# Substitutions in a minibinder against a pectin degradation protein

The starting design is an 85-residue minibinder, modelled against the pectin degradation protein of Halalkalibacterium halodurans. All structures here are computed, and each change in binding reflects how a prediction rates that variant's interface, with nothing measured.

Target: MDFELWEYPEPGIKRKLYKPGEKLMIMKVVFEEGAEGASHSHPHEQLTYCLKGDMEFTIKGKVKRIQEGEVLTIPPHAVHGAKALAPSIILDVFTPLREDLLSDTSSV

Starting design: QYEAIREFFAYILARLSPRQRRRFLRLLRRALQQQQQEQGQPLDFNSRQGRQLIFIILYSVYRRILRDDEFDRFFRRFYPRRQVT

Co-folded model of the target and the binder:
Amino acid sequence: MDFELWEYPEPGIKRKLYKPGEKLMIMKVVFEEGAEGASHSHPHEQLTYCLKGDMEFTIKGKVKRIQEGEVLTIPPHAVHGAKALAPSIILDVFTPLREDLLSDTSSV
Amino acid sequence: QYEAIREFFAYILARLSPRQRRRFLRLLRRALQQQQQEQGQPLDFNSRQGRQLIFIILYSVYRRILRDDEFDRFFRRFYPRRQVT
């Protein structure tokens, strides 16, 4: 897998995966205003740091906003989605490694 | 691959009137030119990332002309929803 390349998982969203460590992984996600990531869950614990902009997360049905400099925690298995209320950049940190993202073989 | 892109492109053209097709192609050319200027190189149809970006550009340009749920559903046949976060 090639790292540090922009991928385009959804309209209005691009994502860059960095080469992972042994137990930790980080990626950068860039959202256009109004772009949404649909709700999903994973067994990995996640911290999300807002580098820029204004993000609205829904975590286990509860809405939480984060702006530049703020962090949220997404517990293992928590259903979560995200919406950019302004052009935004976040860093997502995971443990353990998101093997699902590292082995993504979708047709596009 | 190129087959999927050609199928999606053909579907777009089939849904548009002749006037809308001319507008679509004009907007598509502008969008591709802008993307090449930003990257400093042509889009690479042989890479996964290049194909992703082409589908996104086609989808986005179409939606500037016409919005409908059937088209959005058809897009998802080529571009399944992915986990973002």

The binder's third and fourth helices lie along the target loop from Glu7 to Pro11, and the third also reaches target Asp104 and Val108. The binder's tail, Arg82 to Thr85, extends past target Arg15 toward His40, His42 and His80. Each round makes substitutions in the template, the best design so far, and is compared with it.

## Round 1

What comes of Q52W and T85H? Binder Gln52 rests against target Tyr8 and Val108 and hydrogen-bonds to the Tyr8 backbone; binder Thr85 hydrogen-bonds to target His42, Gln46 and His80.

The modelled interface deteriorates sharply, and the binder cannot be placed reliably. Either larger ring may crowd its site.

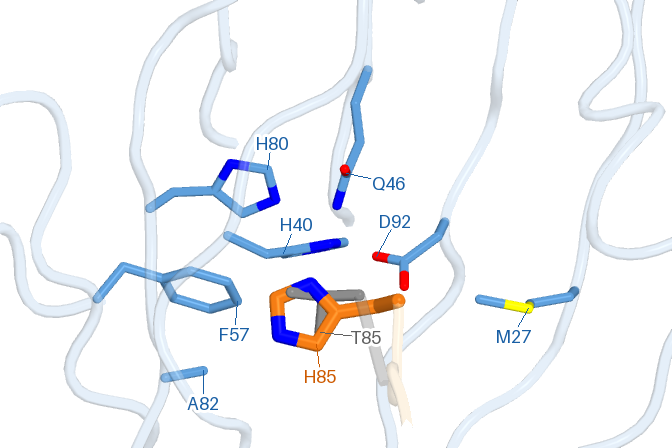
T85H near target His40, Gln46 and His80, with the old side chain gray, the new one orange and target residues blue. In every panel, a dashed line is a polar contact in that particular model; a bond that most other predictions lack is treated as absent in the text.

## Round 2

How do F78Y and Y79W fare? Binder Phe78 grazes target Val108, which binder Tyr79 contacts while hydrogen-bonding to the target's Tyr8 backbone.

The variant is predicted to bind far worse. Tyr78 still only brushes Val108, while Trp79 bonds to the backbone of target Pro9 instead, and binder Gln52 leaves Val108. The bulkier indole may disturb the fit along this loop.

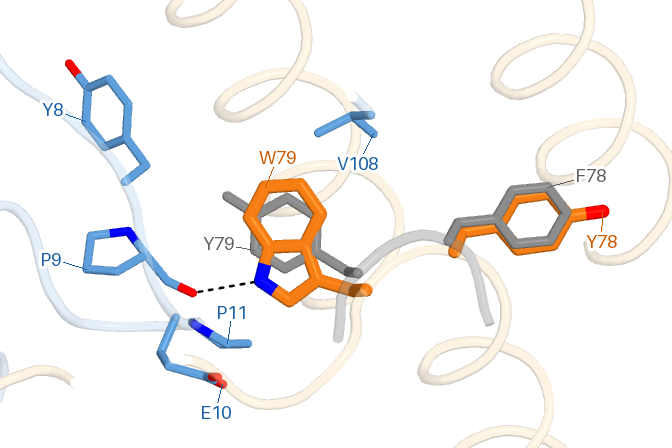
Y79W and F78Y beside target Tyr8, Pro9 and Val108.

## Round 3

What about F75L and R76S? In the binder's fourth helix, Phe75 lies against target Pro11 and Arg76 forms a salt bridge with target Glu10.

Predicted affinity decreases steeply, with no dependable binding arrangement. Losing an aromatic face, a charge pair or both could be responsible.

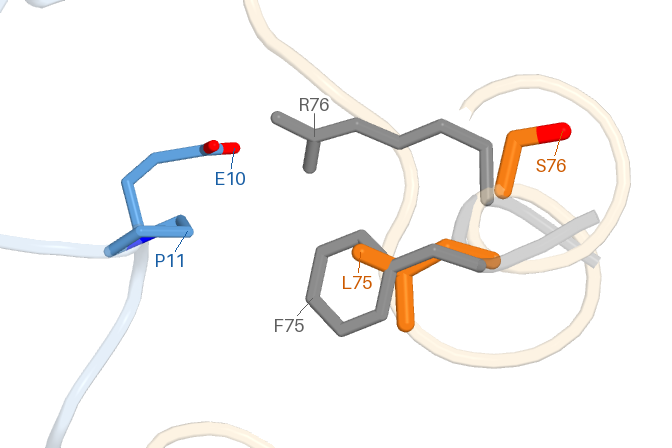
F75L and R76S laid onto the earlier design's pose, by target Glu10 and Pro11.

## Round 4

What follows from R48E and T85Q? Binder Arg48 forms salt bridges with target Glu7 and Asp104, and binder Thr85 sits by target His80.

The pair is predicted to be very damaging, leaving the binder's position uncertain. Glutamate would plausibly repel those acidic residues, and glutamine may be too long for the tail's site.

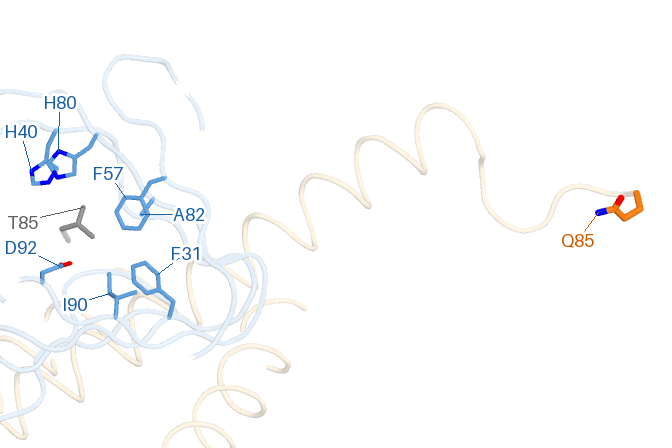
T85Q laid onto the earlier design's pose, among target Phe57, His80 and Asp92.

## Round 5

How does the design respond to R76N and Y79H? Binder Arg76 pairs with target Glu10, and binder Tyr79 bonds to the target's Tyr8 backbone.

It is predicted to bind much worse, and no trustworthy complex emerges. Asparagine lacks arginine's charge, and histidine may not reach as far as tyrosine's hydroxyl.

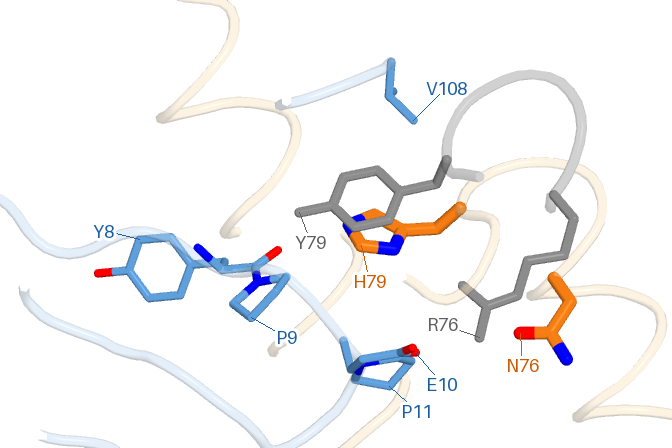
Y79H and R76N near target Tyr8, Glu10 and Val108.

## Round 6

What comes of A31R and I56T? Binder Ala31, in the second helix, has no lasting target contact, while binder Ile56 rests on target Pro11.

The modelled interface improves, and both substitutions enter the template. Thr56 keeps the Pro11 contact, and Arg31 just reaches target Glu32. Charge attraction or a better fit for the smaller threonine may help, but the contacts change too little to say.

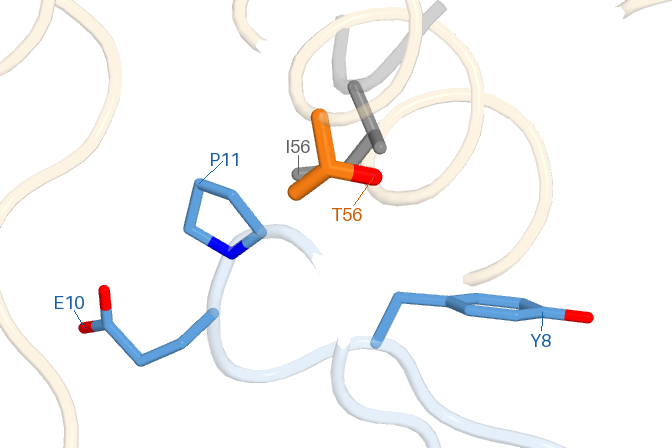
I56T beside target Tyr8, Glu10 and Pro11.

## Round 7

How do Q1I and L53I fare? Binder Gln1 makes no regular contact with the target, and binder Leu53 leans on target Tyr8.

Predicted affinity decreases greatly, and the binder has no reliable placement. Isoleucine branches closer to the backbone than leucine and may fit Tyr8 poorly, though Q1I could also contribute.

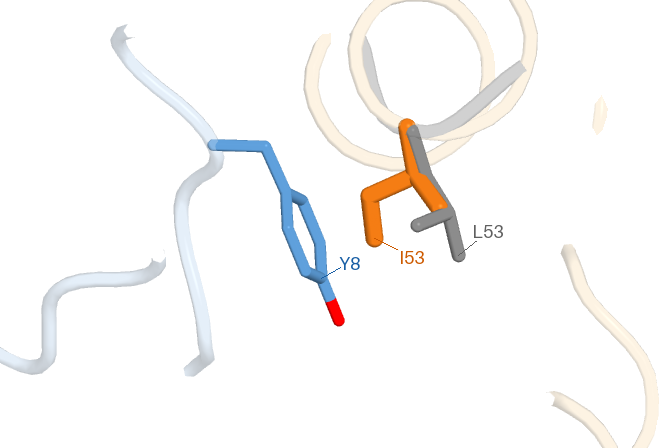
L53I laid onto the earlier design's pose, next to target Tyr8.

## Round 8

What about R48H and Q83Y? In this template, binder Arg48 pairs with target Glu7 and touches Ser107; binder Gln83 lies against target His40 and hydrogen-bonds to Arg98 and, through its backbone, Arg15.

The variant is predicted to bind worse. His48 touches target Ser106 and Ser107 but forms no salt bridge, a likely cost. Tyr83 keeps the Arg15 bond, loses Arg98 and spreads over target Ala38, Ser39 and His40.

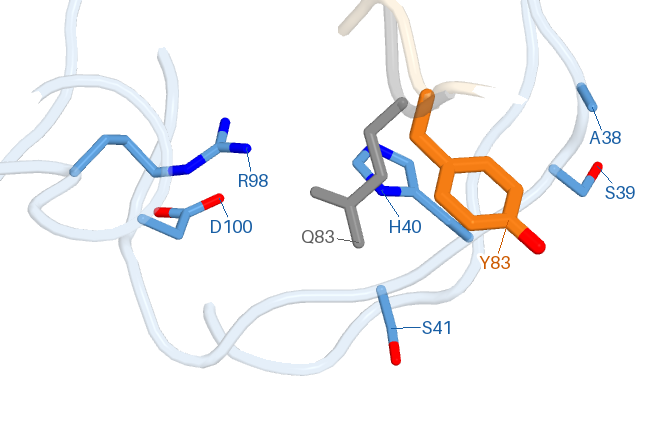
Q83Y near target Ala38, Ser39, His40 and Arg98.

## Round 9

What follows from Q1A and R76I? Binder Gln1 has no steady partner, while binder Arg76 pairs with target Glu10.

The modelled interface deteriorates badly. Ala1 grazes target Val108, Ile76 makes no lasting contact, and binder Arg48 leaves target Ser107. The missing Glu10 salt bridge is the likeliest cause.

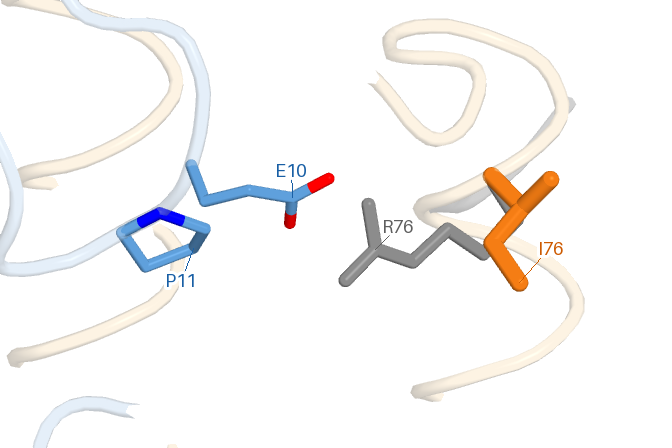
R76I by target Glu10 and Pro11.

## Round 10

How does the design respond to R48L and Q52Y? Binder Arg48 pairs with target Glu7, and binder Gln52, a helical turn away, rests on target Tyr8 and bonds to its backbone.

Predicted affinity decreases sharply. Leu48 and Tyr52 only skim the target. Binder Gln49 takes over the Tyr8 backbone bond, but this apparently cannot make up for the lost polar contacts.

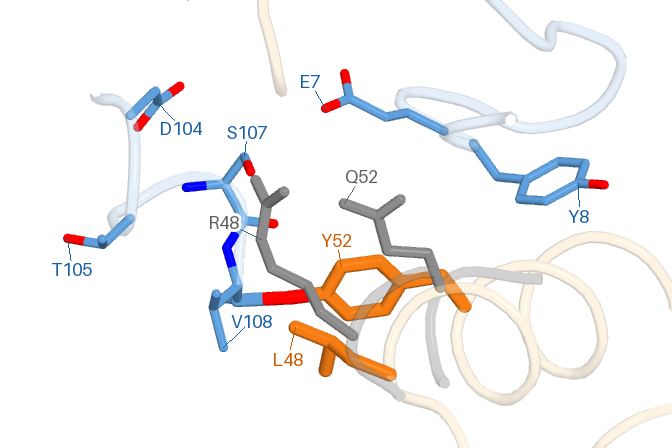
Q52Y and R48L near target Glu7, Tyr8 and Val108.

## Round 11

What comes of R48K and Q52K? These put lysine at the binder positions that contact target Glu7 and Tyr8.

Together they are predicted to be highly damaging. Lys48 touches target Ser106 without bridging to Glu7, Lys52 merely brushes Tyr8, and binder Gln49 again takes the backbone bond. Positive charge alone seems insufficient; arginine's reach and broad guanidinium group may matter.

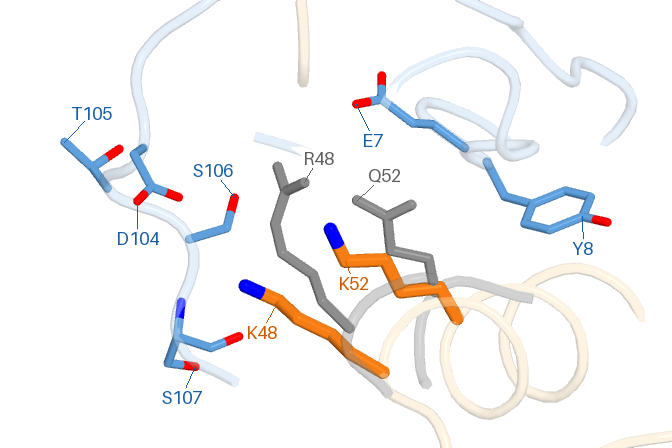
R48K and Q52K near target Glu7, Tyr8 and Ser106.

## Round 12

How do R48A and R76Y fare? The two binder arginines form salt bridges with target Glu7 and Glu10, respectively.

The variant is predicted to bind far worse. Ala48 scarcely reaches target Ser107, while Tyr76 hydrogen-bonds to Glu10. That neutral bond probably cannot offset the loss of both charge pairs.

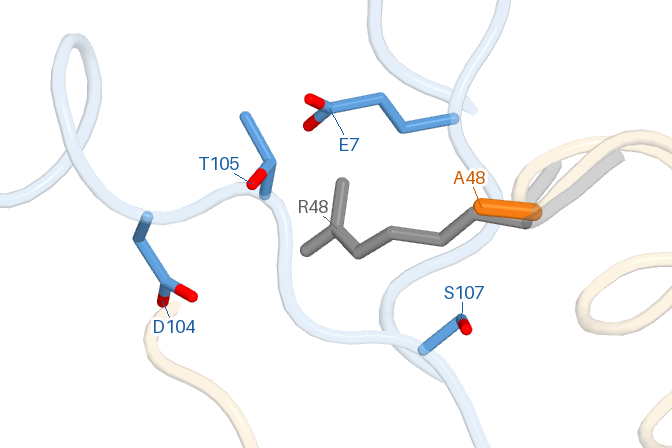
R48A near target Glu7, Asp104 and Ser107.

## Round 13

What about F75Y and Q83M? Binder Phe75 lies on target Pro11, and binder Gln83 contacts target Arg15, His40 and Arg98.

Predicted affinity decreases. Tyr75 stays on Pro11, and Met83 keeps the Arg15 backbone bond and His40 contact but loses Arg98. A nonpolar side chain may suit these polar surroundings poorly, though the added hydroxyl at 75 could also be responsible.

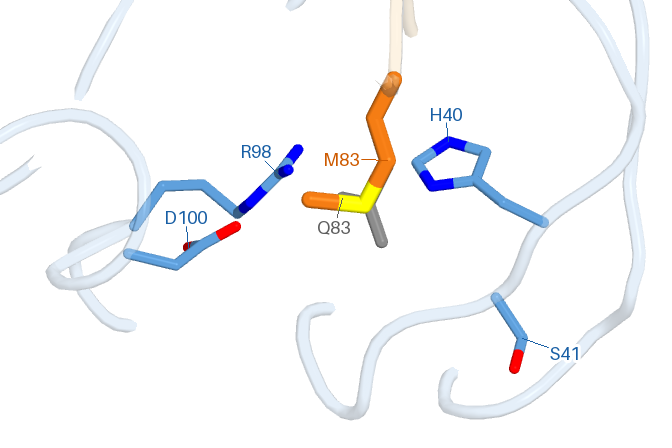
Q83M beside target His40, Arg98 and Asp100.

## Round 14

What follows from R48H and Q52W? Binder Arg48 contacts target Glu7 and Ser107, and binder Gln52 both touches and hydrogen-bonds to target Tyr8.

The modelled interface deteriorates severely. His48 has no steady contact, and Trp52 keeps the backbone bond but no longer nestles against Tyr8. R48H accompanied a smaller loss in round 8, hinting that tryptophan adds harm, although the backgrounds differ at 83 too.

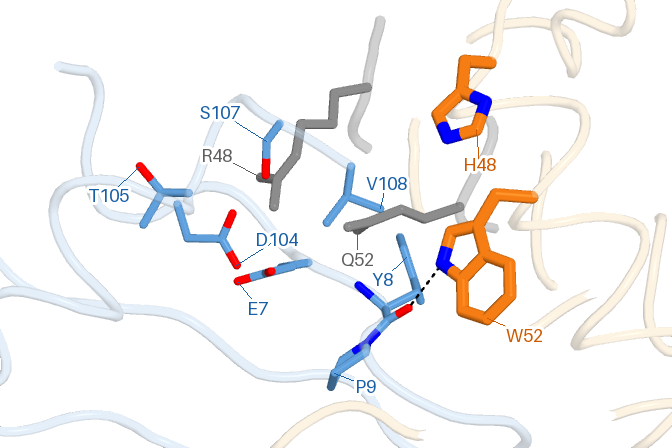
Q52W and R48H near target Glu7, Tyr8 and Ser107.

## Round 15

How does the design respond to Q39M and Q49M? Binder Gln39 has no regular target contact, while binder Gln49 lies against target Glu7.

It is predicted to bind worse. Met39 stays clear of the target, Met49 shifts to target Tyr8, and binder Arg48 loses target Ser107. A polar residue may be the better neighbour for Glu7.

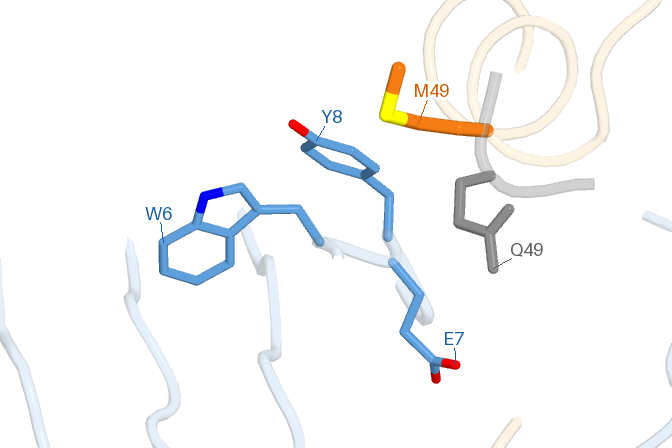
Q49M beside target Trp6, Glu7 and Tyr8.

## Round 16

What comes of S60I and Q83D? Binder Ser60 grazes target Pro11 and Gly12, and binder Gln83 contacts target Arg15, His40 and Arg98.

Predicted affinity increases, and both substitutions join the template. Ile60 settles against Pro11. Asp83 keeps the Arg15 backbone bond and gains a hydrogen bond to His40, although it loses Arg98 and lies near the like-charged target Asp100. Binder Arg48 also gains bonds to the backbone of target Asp104 and Ser106. Fuller nonpolar cover of the proline, the His40 bond or both may explain the gain.

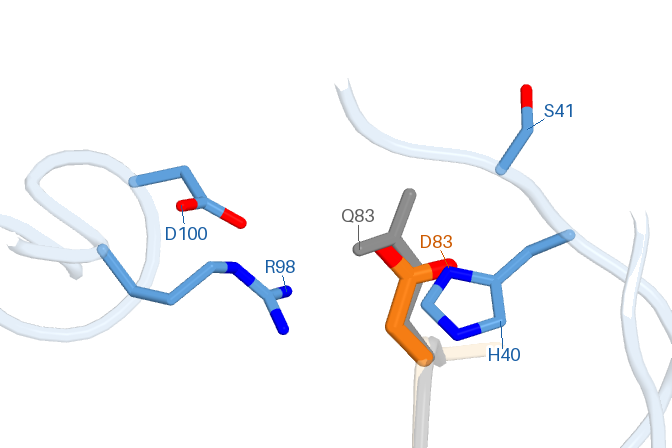
Q83D beside target His40, Arg98 and Asp100.

## The final design

The best design overall carries A31R, I56T, S60I and Q83D. It is predicted to bind far better than the start, with a confidently modelled interface in which binder Arg31 forms a salt bridge with target Glu32.

Final design: QYEAIREFFAYILARLSPRQRRRFLRLLRRRLQQQQQEQGQPLDFNSRQGRQLIFTILYIVYRRILRDDEFDRFFRRFYPRRDVT

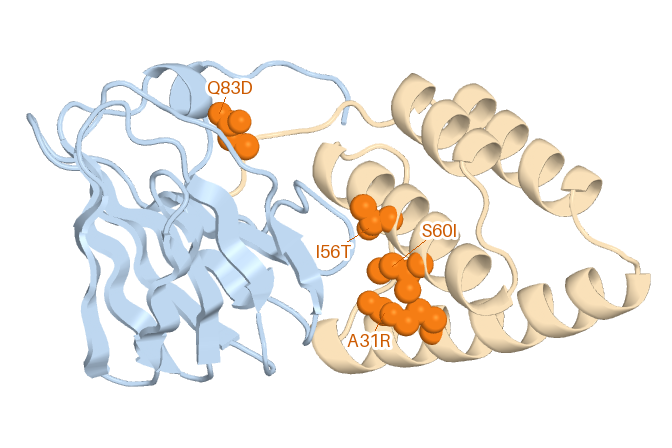
The whole final complex, with the target pale blue, the binder pale orange and side chains that differ from the start as orange spheres.

## What this target wants

Substitutions came in pairs, so preferences at single positions are inferences. The predictions favor arginine at binder positions 48 and 76, facing target Glu7, Asp104 and Glu10; every variant replacing either is predicted to bind worse, even with lysine at 48. Around target Glu7 and Tyr8, they favor glutamine at binder 49 and 52, leucine at 53 and tyrosine at 79. Target Pro11 appears to suit a largely nonpolar cradle of binder Thr56, Tyr59, Ile60 and Phe75.

In the binder's tail, the predictions favor compact polar residues: Asp83 by target His40 and Thr85 by target His80. Between them, the untested binder Val84 sits against target Ile13 and Phe31. The predictions argue against giving up the arginine salt bridges, placing aromatic rings at binder 52, or putting bulkier side chains at 83 and 85.